# Side-chain replacements in a minibinder against a TetR family regulator

The target is a TetR family transcriptional regulator protein from Nostocales, with the sequence: MSQFACVGLVMLKHLVNSHSEFPATPQNQVRDSSTKKLEVKFDSDRTQQLLENVLQANEQPLPMTAVAKRLGYPKRVLYRHFPELCRAISAEYVKYMKESRIKRIEQCCEQLKQAVRQVYTEGIYPSEAAISRLLAKPGCFRDKKVRAALKAARREISLEP

The starting design is a helical minibinder of 65 residues: QSPTMQVMQLFAVMIHMGISRAELRRAQRLIKRVEDPDGKRHMKKNARVAERRLRRRERATGVSQ

A model of the two together, with the target as the first chain:
Amino acid sequence: MSQFACVGLVMLKHLVNSHSEFPATPQNQVRDSSTKKLEVKFDSDRTQQLLENVLQANEQPLPMTAVAKRLGYPKRVLYRHFPELCRAISAEYVKYMKESRIKRIEQCCEQLKQAVRQVYTEGIYPSEAAISRLLAKPGCFRDKKVRAALKAARREISLEP
Amino acid sequence: QSPTMQVMQLFAVMIHMGISRAELRRAQRLIKRVEDPDGKRHMKKNARVAERRLRRRERATGVSQ
């Protein structure tokens, strides 16, 4: 039965994070005390160009939270005015994070083979804890591909059938 | 040679050559002397698997002990 019903939706009311701050307070340029909600004019053309530059940069992709902080606008404002650009930027970040995680997992799996043999020659059982300490990678065995690689490495040295 | 190394070597022999009851008992005695708690727990699991396989083989051949 629904396991996701217990997750964060009920908890959101009690876990309000104050980490998202908007320290870039524009100068108070409002003089005519009008009912205008946003007295500092939003430079749409410049902001659009900055977002396009982020999307086309040859540098490491950033999450929209970091992009918004860099530009000095709340993320929701950027999404409201430029929904397609912001979604594209976020999609590149998600793609980058997914590819980066895959590469880290593959690198960890490759490192495991040597680590298992090294720990074994030192007379230590190649347990998850021992390998995690040697590689300085706590929590690496949360990934099941990594756990399977450890079992395979142990089979190669006849510690498991 | 440490108890951990002896158990690891004994399991390697058991995997390749099969396990006798005497070899399993020796491994279980050595596991009690292993100081690494993570290694000890894993070795106990392997010993339980080995015992189940040994009992299965003993039933199939009619040999007890």
């Amino acid at each position: 039965m629904s396991q996701f019903a217990c997750v964060g939706l009920v908890m959101l009311k009690h876990l309000v994070n104050s980490h998202s701050e908007f320290p870039a307070t524009p100068q108070n340029q409002v003089r005519d005390s009008s009912t205008k909600k946003l007295e500092v004019k939003f430079d749409s053309d410049r902001t659009q160009q900055l977002l396009e530059n982020v999307l086309q940069a040859n540098e490491q992709p950033l999450p929209m939270t970091a992009v918004a902080k860099r530009l000095g606008y709340p993320k929701r404002v950027l999404y409201r005015h430029f929904p397609e650009l912001c979604r594209a930027i976020s999609a590149e970040y998600v793609k980058y994070m997914k590819e980066s995680r895959i590469k880290r997992i593959e690198q960890c799996c490759e490192q495991l083979k040597q680590a298992v043999r090294q720990v074994y020659t030192e007379g230590i059982y190649p347990s998850e804890a021992a390998i995690s300490r040697l590689l300085a990678k706590p929590g690496c065995f949360r990934d099941k591909k990594v756990r399977a690689a450890l079992k395979a490495a142990r089979r190669e040295i006849s510690l498991e059938p | 040679q440490s108890p951990t190394m002896q158990v690891m070597q004994l399991f390697a022999v058991m995997i390749h050559m099969g396990i006798s009851r005497a070899e399993l008992r020796r491994a279980q005695r050595l596991i009690k002397r292993v100081e690494d708690p993570d290694g000890k727990r894993h070795m106990k699991k392997n010993a339980r698997v080995a015992e189940r396989r040994l009992r299965r083989r003993e039933r199939a051949t009619g040999v007890s002990q």

The site comprises two stretches of the target. One runs from the helical residues Tyr120 and Thr121 through a loop (Gly123, Ile124, Tyr125, Pro126 and Ser127) to the helical Ala129. The other includes the helical Arg154 and Ile157 and the loop that ends the chain, Ser158, Leu159, Glu160 and Pro161.

Nothing here is measured in a laboratory: all structures and outcomes are computed predictions. Each candidate is made from the best design so far, called the reference, and compared with it. The first reference is the starting design, which cannot be placed reliably on the target.

## Ala12Val

The first candidate puts a branched valine in place of Ala12 in binder helix 1, whose contacts are unknown. According to the prediction, Ala12Val makes the binder about as good at holding the target as before. The placement remains uncertain, and the reference is unchanged.

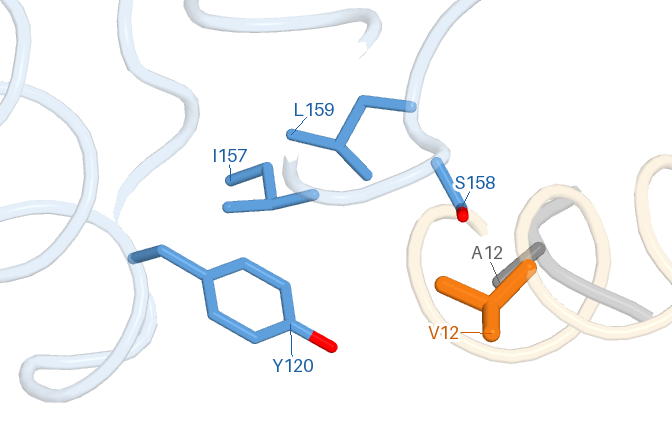
Ala12Val is shown with the old side chain in gray, the new one in orange, and target residues Tyr120, Ile157, Ser158 and Leu159 in blue. Here and below, any dashes link polar atoms that lie close in one sampled model; some don't hold up in repeat predictions, and the text doesn't count them.

## Met8Val

Met8, also in binder helix 1 and without assignable contacts, is shortened to valine. In the model, Met8Val appears to impair binding. No dependable pose emerges to explain this, although valine has less reach than methionine and is less suited to a helix.

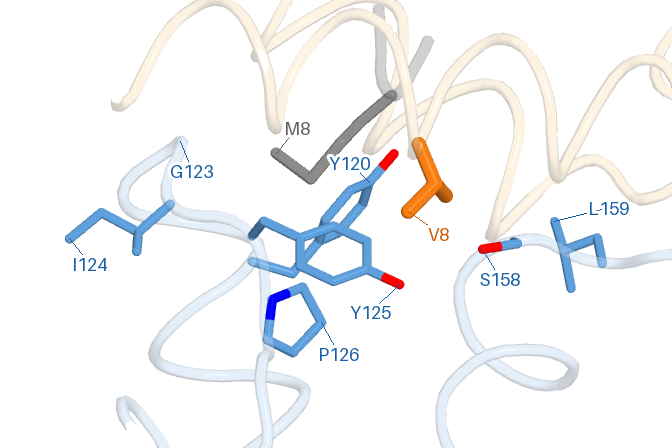
Met8Val is shown with target residues including Tyr120, Ile124, Tyr125 and Leu159.

## Met8Ile/Asp38Thr

Binder Met8 now becomes isoleucine, while Asp38 in helix 3 becomes threonine; neither has established partners. The predicted result for binding is a loss relative to the reference. The pose is still unresolved. Both new residues branch at the beta carbon, which may strain their helices, but their effects cannot be separated.

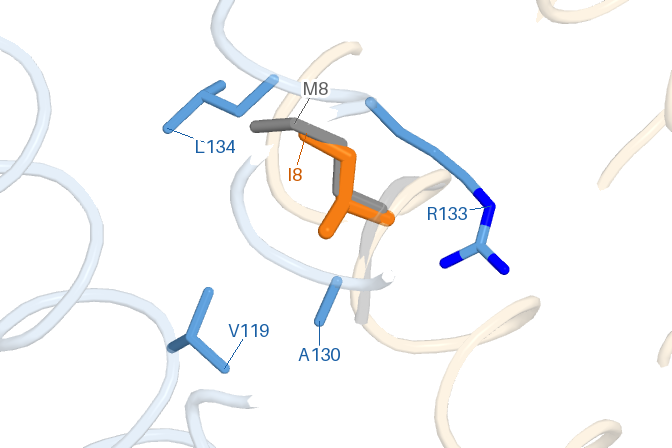
Met8Ile is shown with target Val119, Ala130, Arg133 and Leu134, the old binder laid onto the new pose.

## Ile15Thr/Asn46Asp

This pair makes binder position 15 in helix 1 more polar and gives position 46 in helix 3 a negative charge. The original contacts are undefined. Against the reference, Ile15Thr/Asn46Asp likely loses on predicted binding. Without a trustworthy pose, neither the lost hydrophobic surface nor the added charge can be singled out.

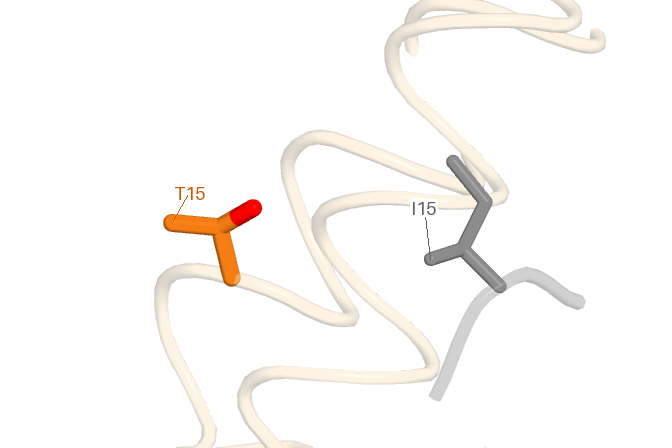
Ile15Thr is shown with the old binder laid onto the new pose and no target residue near enough to draw.

## Gly39Pro

Gly39, in binder helix 3 and with no known partner, is replaced by proline. Gly39Pro is expected to weaken binding. The interface stays undefined, but proline lacks the backbone amide hydrogen used in helical hydrogen bonding and may distort the binder locally.

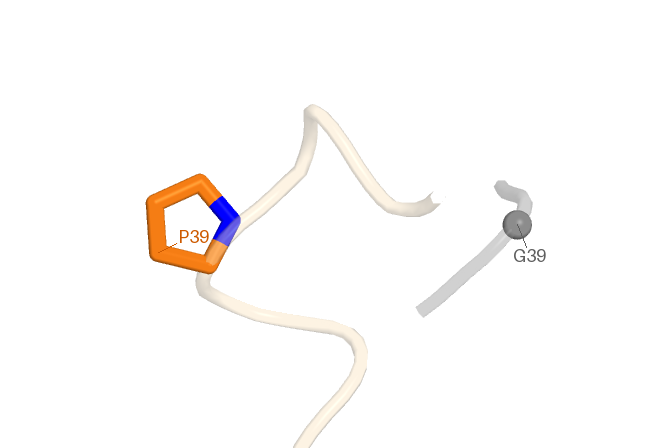
Gly39Pro is shown with the old binder superposed on the new pose and no target residue nearby.

## Asp38Tyr/Met43Tyr

Two residues of binder helix 3, Asp38 and Met43, both of undetermined contacts, become tyrosine. Once Asp38Tyr/Met43Tyr is introduced, the design is predicted to be a weaker binder. The bulky rings may be hard to accommodate, though the uncertain pose offers no evidence on either.

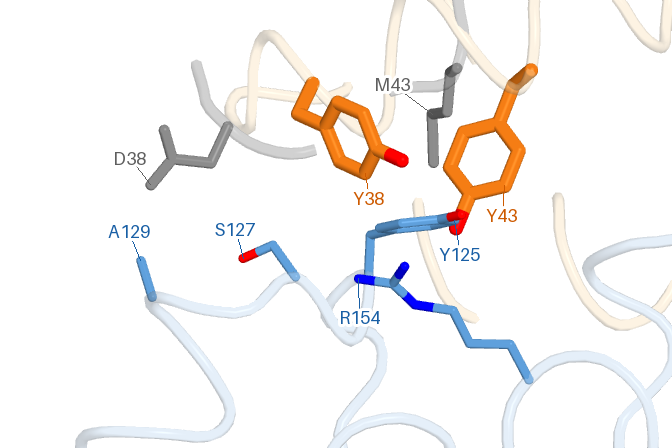
Asp38Tyr/Met43Tyr is shown with target Tyr125, Ser127, Ala129 and Arg154.

## Ile15Lys

Binder Ile15, still without defined contacts, is exchanged for a positively charged lysine. According to the prediction, Ile15Lys makes the binder worse at holding the target. No contacts can be assigned. Together with the threonine-containing candidate, the result tentatively suggests that polar side chains do not suit position 15.

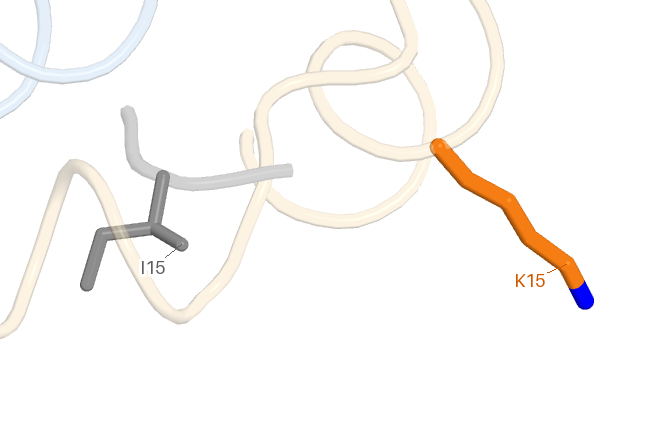
Ile15Lys is shown with the old binder laid onto the new pose and no target residue within drawing range.

## Ile15Met

The same isoleucine is next replaced by methionine, which is hydrophobic but unbranched. In the model, Ile15Met appears to improve binding, and this candidate becomes the reference.

The binder now adopts a defined pose, with Met15 resting against target Ser158 and Pro161. A flexible, nonpolar chain plausibly fits against the proline ring where isoleucine is too stiff, threonine too short and lysine too polar at its tip. Methionine may also steady helix 1.

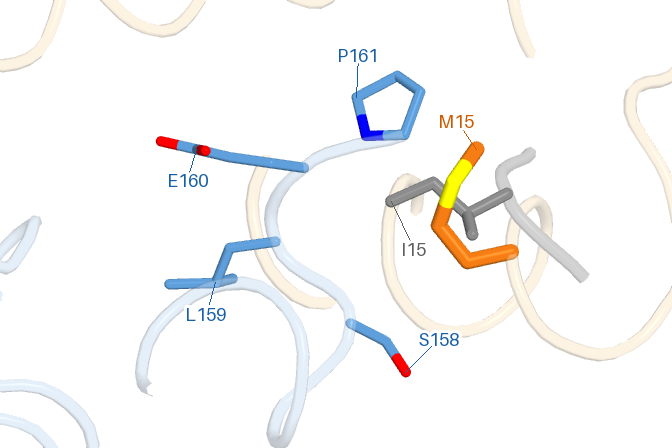
Ile15Met is shown with target Ser158, Leu159, Glu160 and Pro161.

## Met15Lys/Asn46Tyr

This candidate replaces binder Met15, the partner of target Ser158 and Pro161, with lysine, and binder Asn46 with tyrosine. Asn46 hydrogen-bonds to target Tyr125 and the backbone of Leu159, and lies against Glu160 and Pro161. The computed result for binding is a large loss relative to the reference.

The defined pose disappears. Lysine probably disturbs a nonpolar contact, and tyrosine is unlikely to reproduce the hydrogen bonds of a compact amide, but the share of each is unknown.

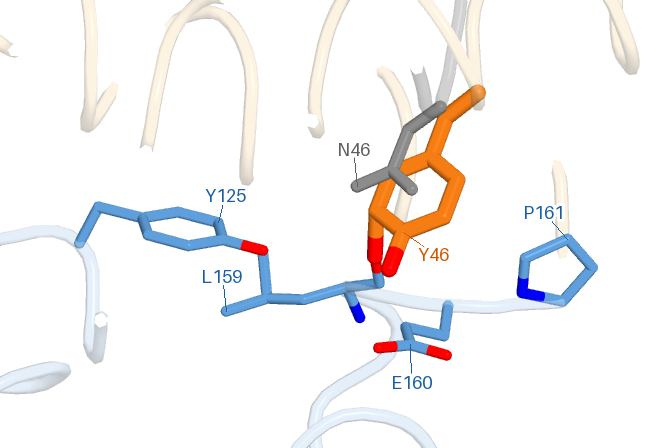
Asn46Tyr is shown with target Tyr125, Leu159, Glu160 and Pro161.

## Glu23Leu

Glu23 in binder helix 2, which makes no persistent contact with the target, becomes leucine. Against the reference, Glu23Leu likely loses on predicted binding. Leucine does not engage the target either, so the contacts do not explain the result. The glutamate may help to stabilize this arginine-rich helix through charge pairing.

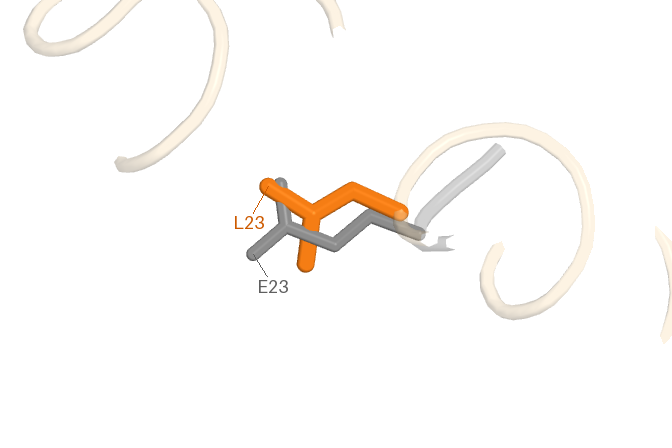
Glu23Leu is shown with no target residue close enough to draw.

## Gly39Ala

Binder Gly39, which only grazes target Tyr125, gains a methyl group. Gly39Ala is expected to weaken binding, and the binder can no longer be placed reliably. Alanine usually favors helices, so the losses with both alanine and proline suggest that this position has little room or needs the backbone freedom of glycine.

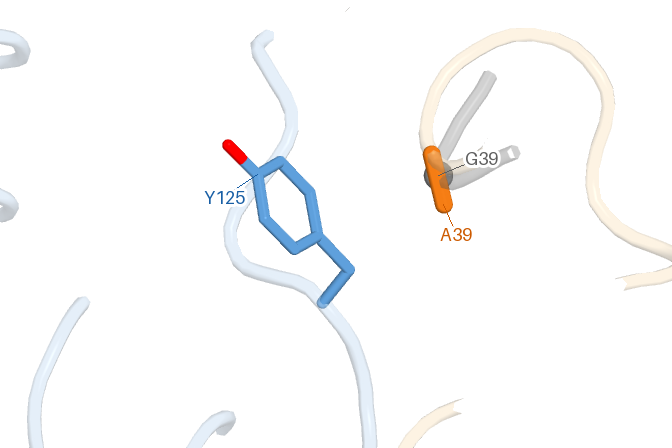
Gly39Ala is shown with target Tyr125.

## Ala12Met

Binder Ala12, which forms a backbone-to-backbone hydrogen bond with target Ser158, is replaced by methionine. Once Ala12Met is introduced, the design is predicted to be a far weaker binder. Its pose becomes uncertain. A longer side chain with no strong hydrogen-bonding group may push the backbones apart and offer nothing in return.

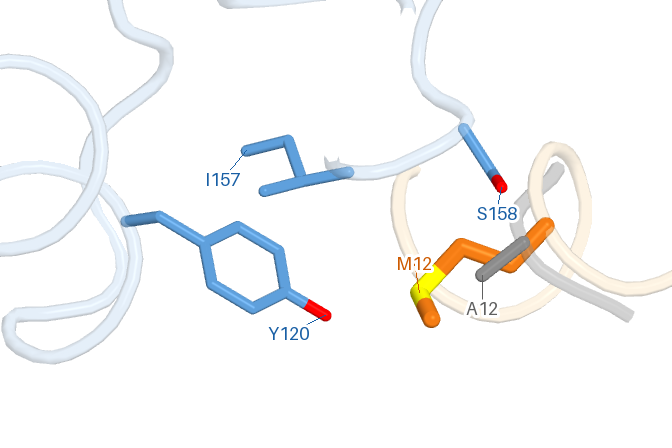
Ala12Met is shown with target Tyr120, Ile157 and Ser158.

## Met5Ile/Met8Tyr

Two methionines of binder helix 1 change together. Met5 lightly brushes target Tyr120, Thr121 and Gly123, whereas Met8 nestles among Tyr120, Gly123, Ile124, Tyr125 and Leu159. According to the prediction, Met5Ile/Met8Tyr makes the binder much worse at holding the target.

No reliable pose remains. Met8 spans both stretches of the site, and tyrosine, like valine and isoleucine earlier, may be unable to follow that surface. A contribution from Met5Ile cannot be excluded.

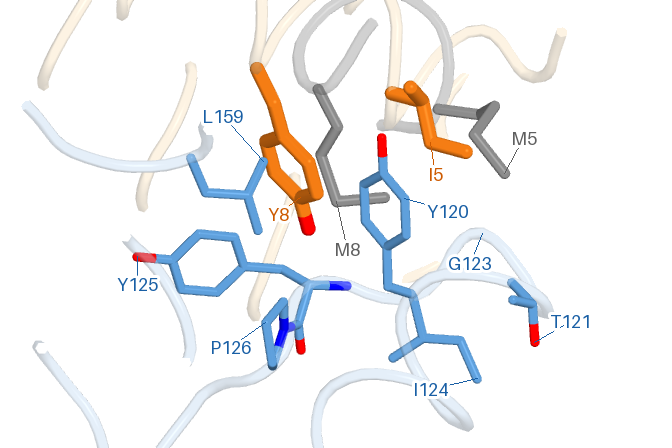
Met5Ile/Met8Tyr is shown with target residues including Tyr120, Thr121, Gly123, Ile124, Tyr125 and Leu159.

## Phe11Tyr/Gly39Pro

Phe11 in binder helix 1, in marginal contact with target Ser158 and Leu159, gains a hydroxyl group, while binder Gly39, beside target Tyr125, becomes proline. In the model, Phe11Tyr/Gly39Pro appears to impair binding severely. The placement is lost. Proline is the likelier cause because it is also unfavorable alone, although this pair does not isolate it.

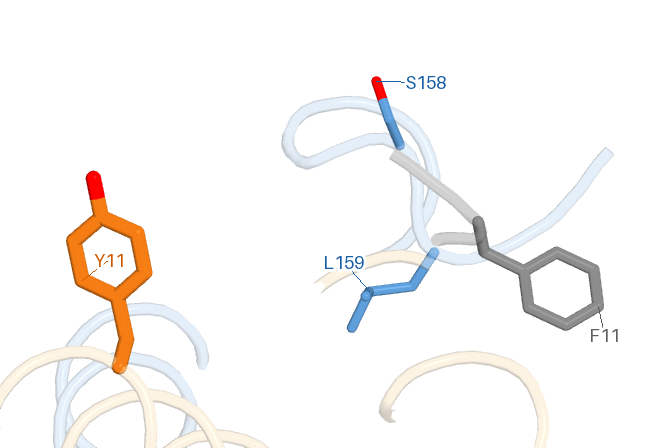
Phe11Tyr is shown with target Ser158 and Leu159, the variant laid onto the earlier design's pose.

## Phe11Tyr/Ala12Gln

Phe11Tyr is now paired with glutamine at binder position 12. In the reference, Phe11 skims target Ser158 and Leu159, and Ala12 bonds to Ser158 through the backbone. The computed result for binding is a gain over the reference, and both replacements are carried forward.

Binder Tyr11 keeps the same slight contacts. Gln12 hydrogen-bonds to target Tyr120 and the backbone of Ile157, and lies against Tyr120, Ser158 and Leu159. Its amide thus links the two stretches of the site in a way that alanine, valine and methionine cannot. This is a plausible source of the gain, but the effect belongs to the pair.

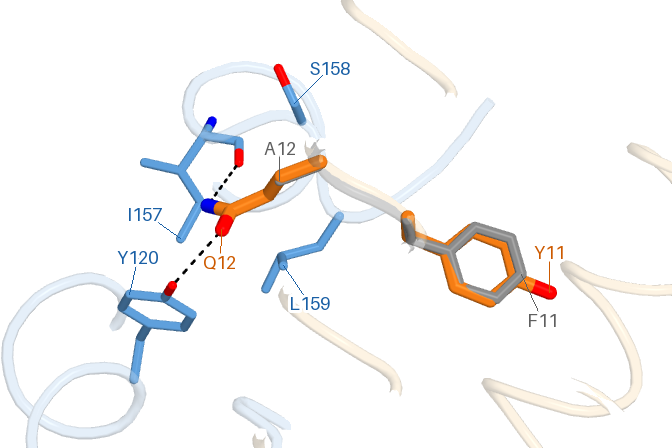
Phe11Tyr/Ala12Gln is shown with target Tyr120, Ile157, Ser158 and Leu159.

## Gln12His

Binder Gln12, with its hydrogen bonds to target Tyr120 and Ile157, is exchanged for histidine, another side chain able to donate and accept such bonds. Against the reference, Gln12His likely loses on predicted binding, and by a wide margin. The pose is no longer defined. Polarity alone seems insufficient: the rigid ring probably cannot put its nitrogens where the flexible amide reaches.

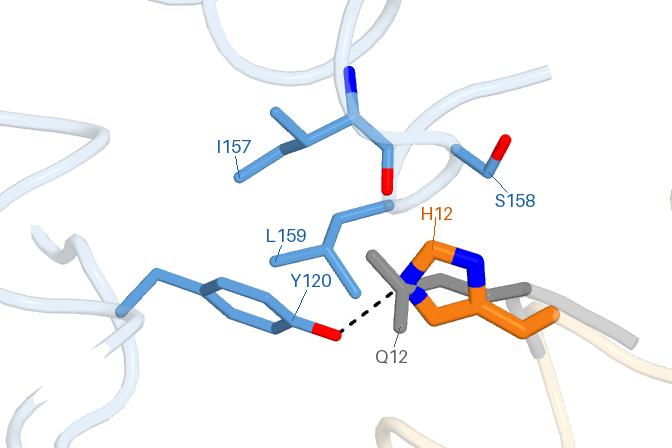
Gln12His is shown with target Tyr120, Ile157, Ser158 and Leu159.

## Ala47Leu

Ala47 in binder helix 3, which has no lasting target contact, is enlarged to leucine. Ala47Leu is expected to improve binding, and the candidate becomes the reference.

Leu47 has no lasting target contact either, and binder Thr4 loses its contact with target Tyr125, so the interface does not account for the gain. Leucine may improve packing within the binder.

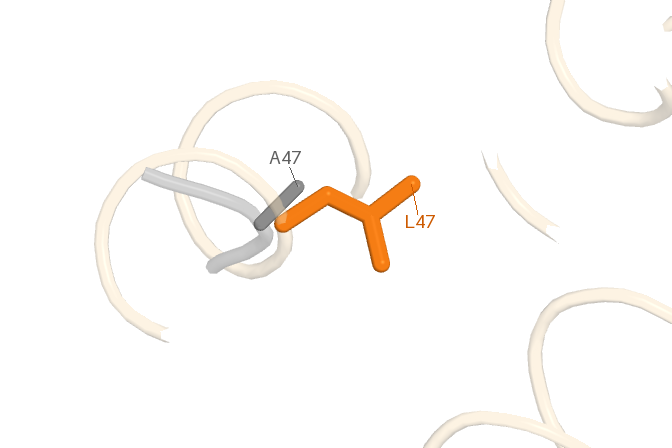
Ala47Leu is shown with no target residue near enough to draw.

## The design carrying Phe11Tyr/Ala12Gln/Ile15Met/Ala47Leu

The best design overall combines these four replacements: QSPTMQVMQLYQVMMHMGISRAELRRAQRLIKRVEDPDGKRHMKKNLRVAERRLRRRERATGVSQ

It is predicted to bind far better than the starting design, through a confidently modelled interface formed by binder helices 1 and 3.

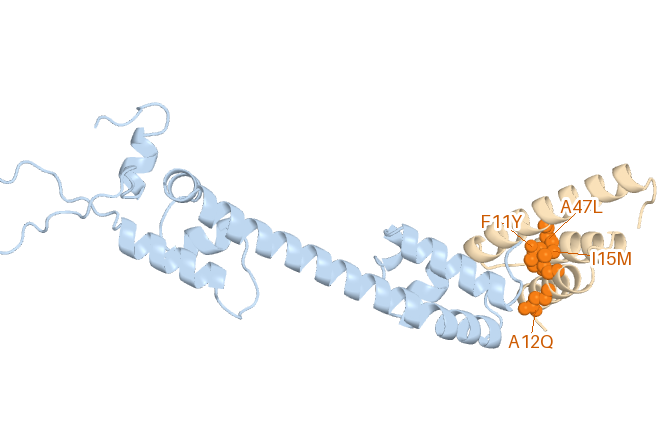
The whole final complex is shown with the target in pale blue, the binder in pale orange, and side chains that differ from the start as orange spheres.

## What the target asks of a binder

The predictions favor a helix 1 that joins the two stretches of the site. At binder position 8 they prefer a flexible, hydrophobic methionine, lying against target Tyr120, the Gly123 to Tyr125 loop and Leu159. At position 12 they prefer glutamine, whose amide reaches target Tyr120 and the Ile157 backbone. Methionine is also favored at position 15, where it first yields a defined pose, although it is not among the final design's main contacts. Around these positions, binder Thr4 meets target Ile124, Met5 meets Tyr120, Tyr11 lies along Ser158 to Glu160, and His16 hydrogen-bonds to Ser158.

In helix 3, binder His42 and Met43 lie against target Tyr125, Asn46 hydrogen-bonds to the Leu159 backbone, and Val49 meets Pro161. None of these is varied alone, so their side-chain requirements are less certain. Outside the main contacts, the predictions favor binder Glu23, Gly39 and Leu47, possibly for the sake of the fold.

Among single binder replacements, the predictions disfavor valine at 8, methionine or histidine at 12, lysine at 15, leucine at 23, and alanine or proline at 39. Paired replacements add weaker evidence against isoleucine or tyrosine at 8, threonine at 15, tyrosine at 43, and aspartate or tyrosine at 46. At the centre of this site, they favor flexible side chains of matching chemistry over beta-branched residues and rigid rings.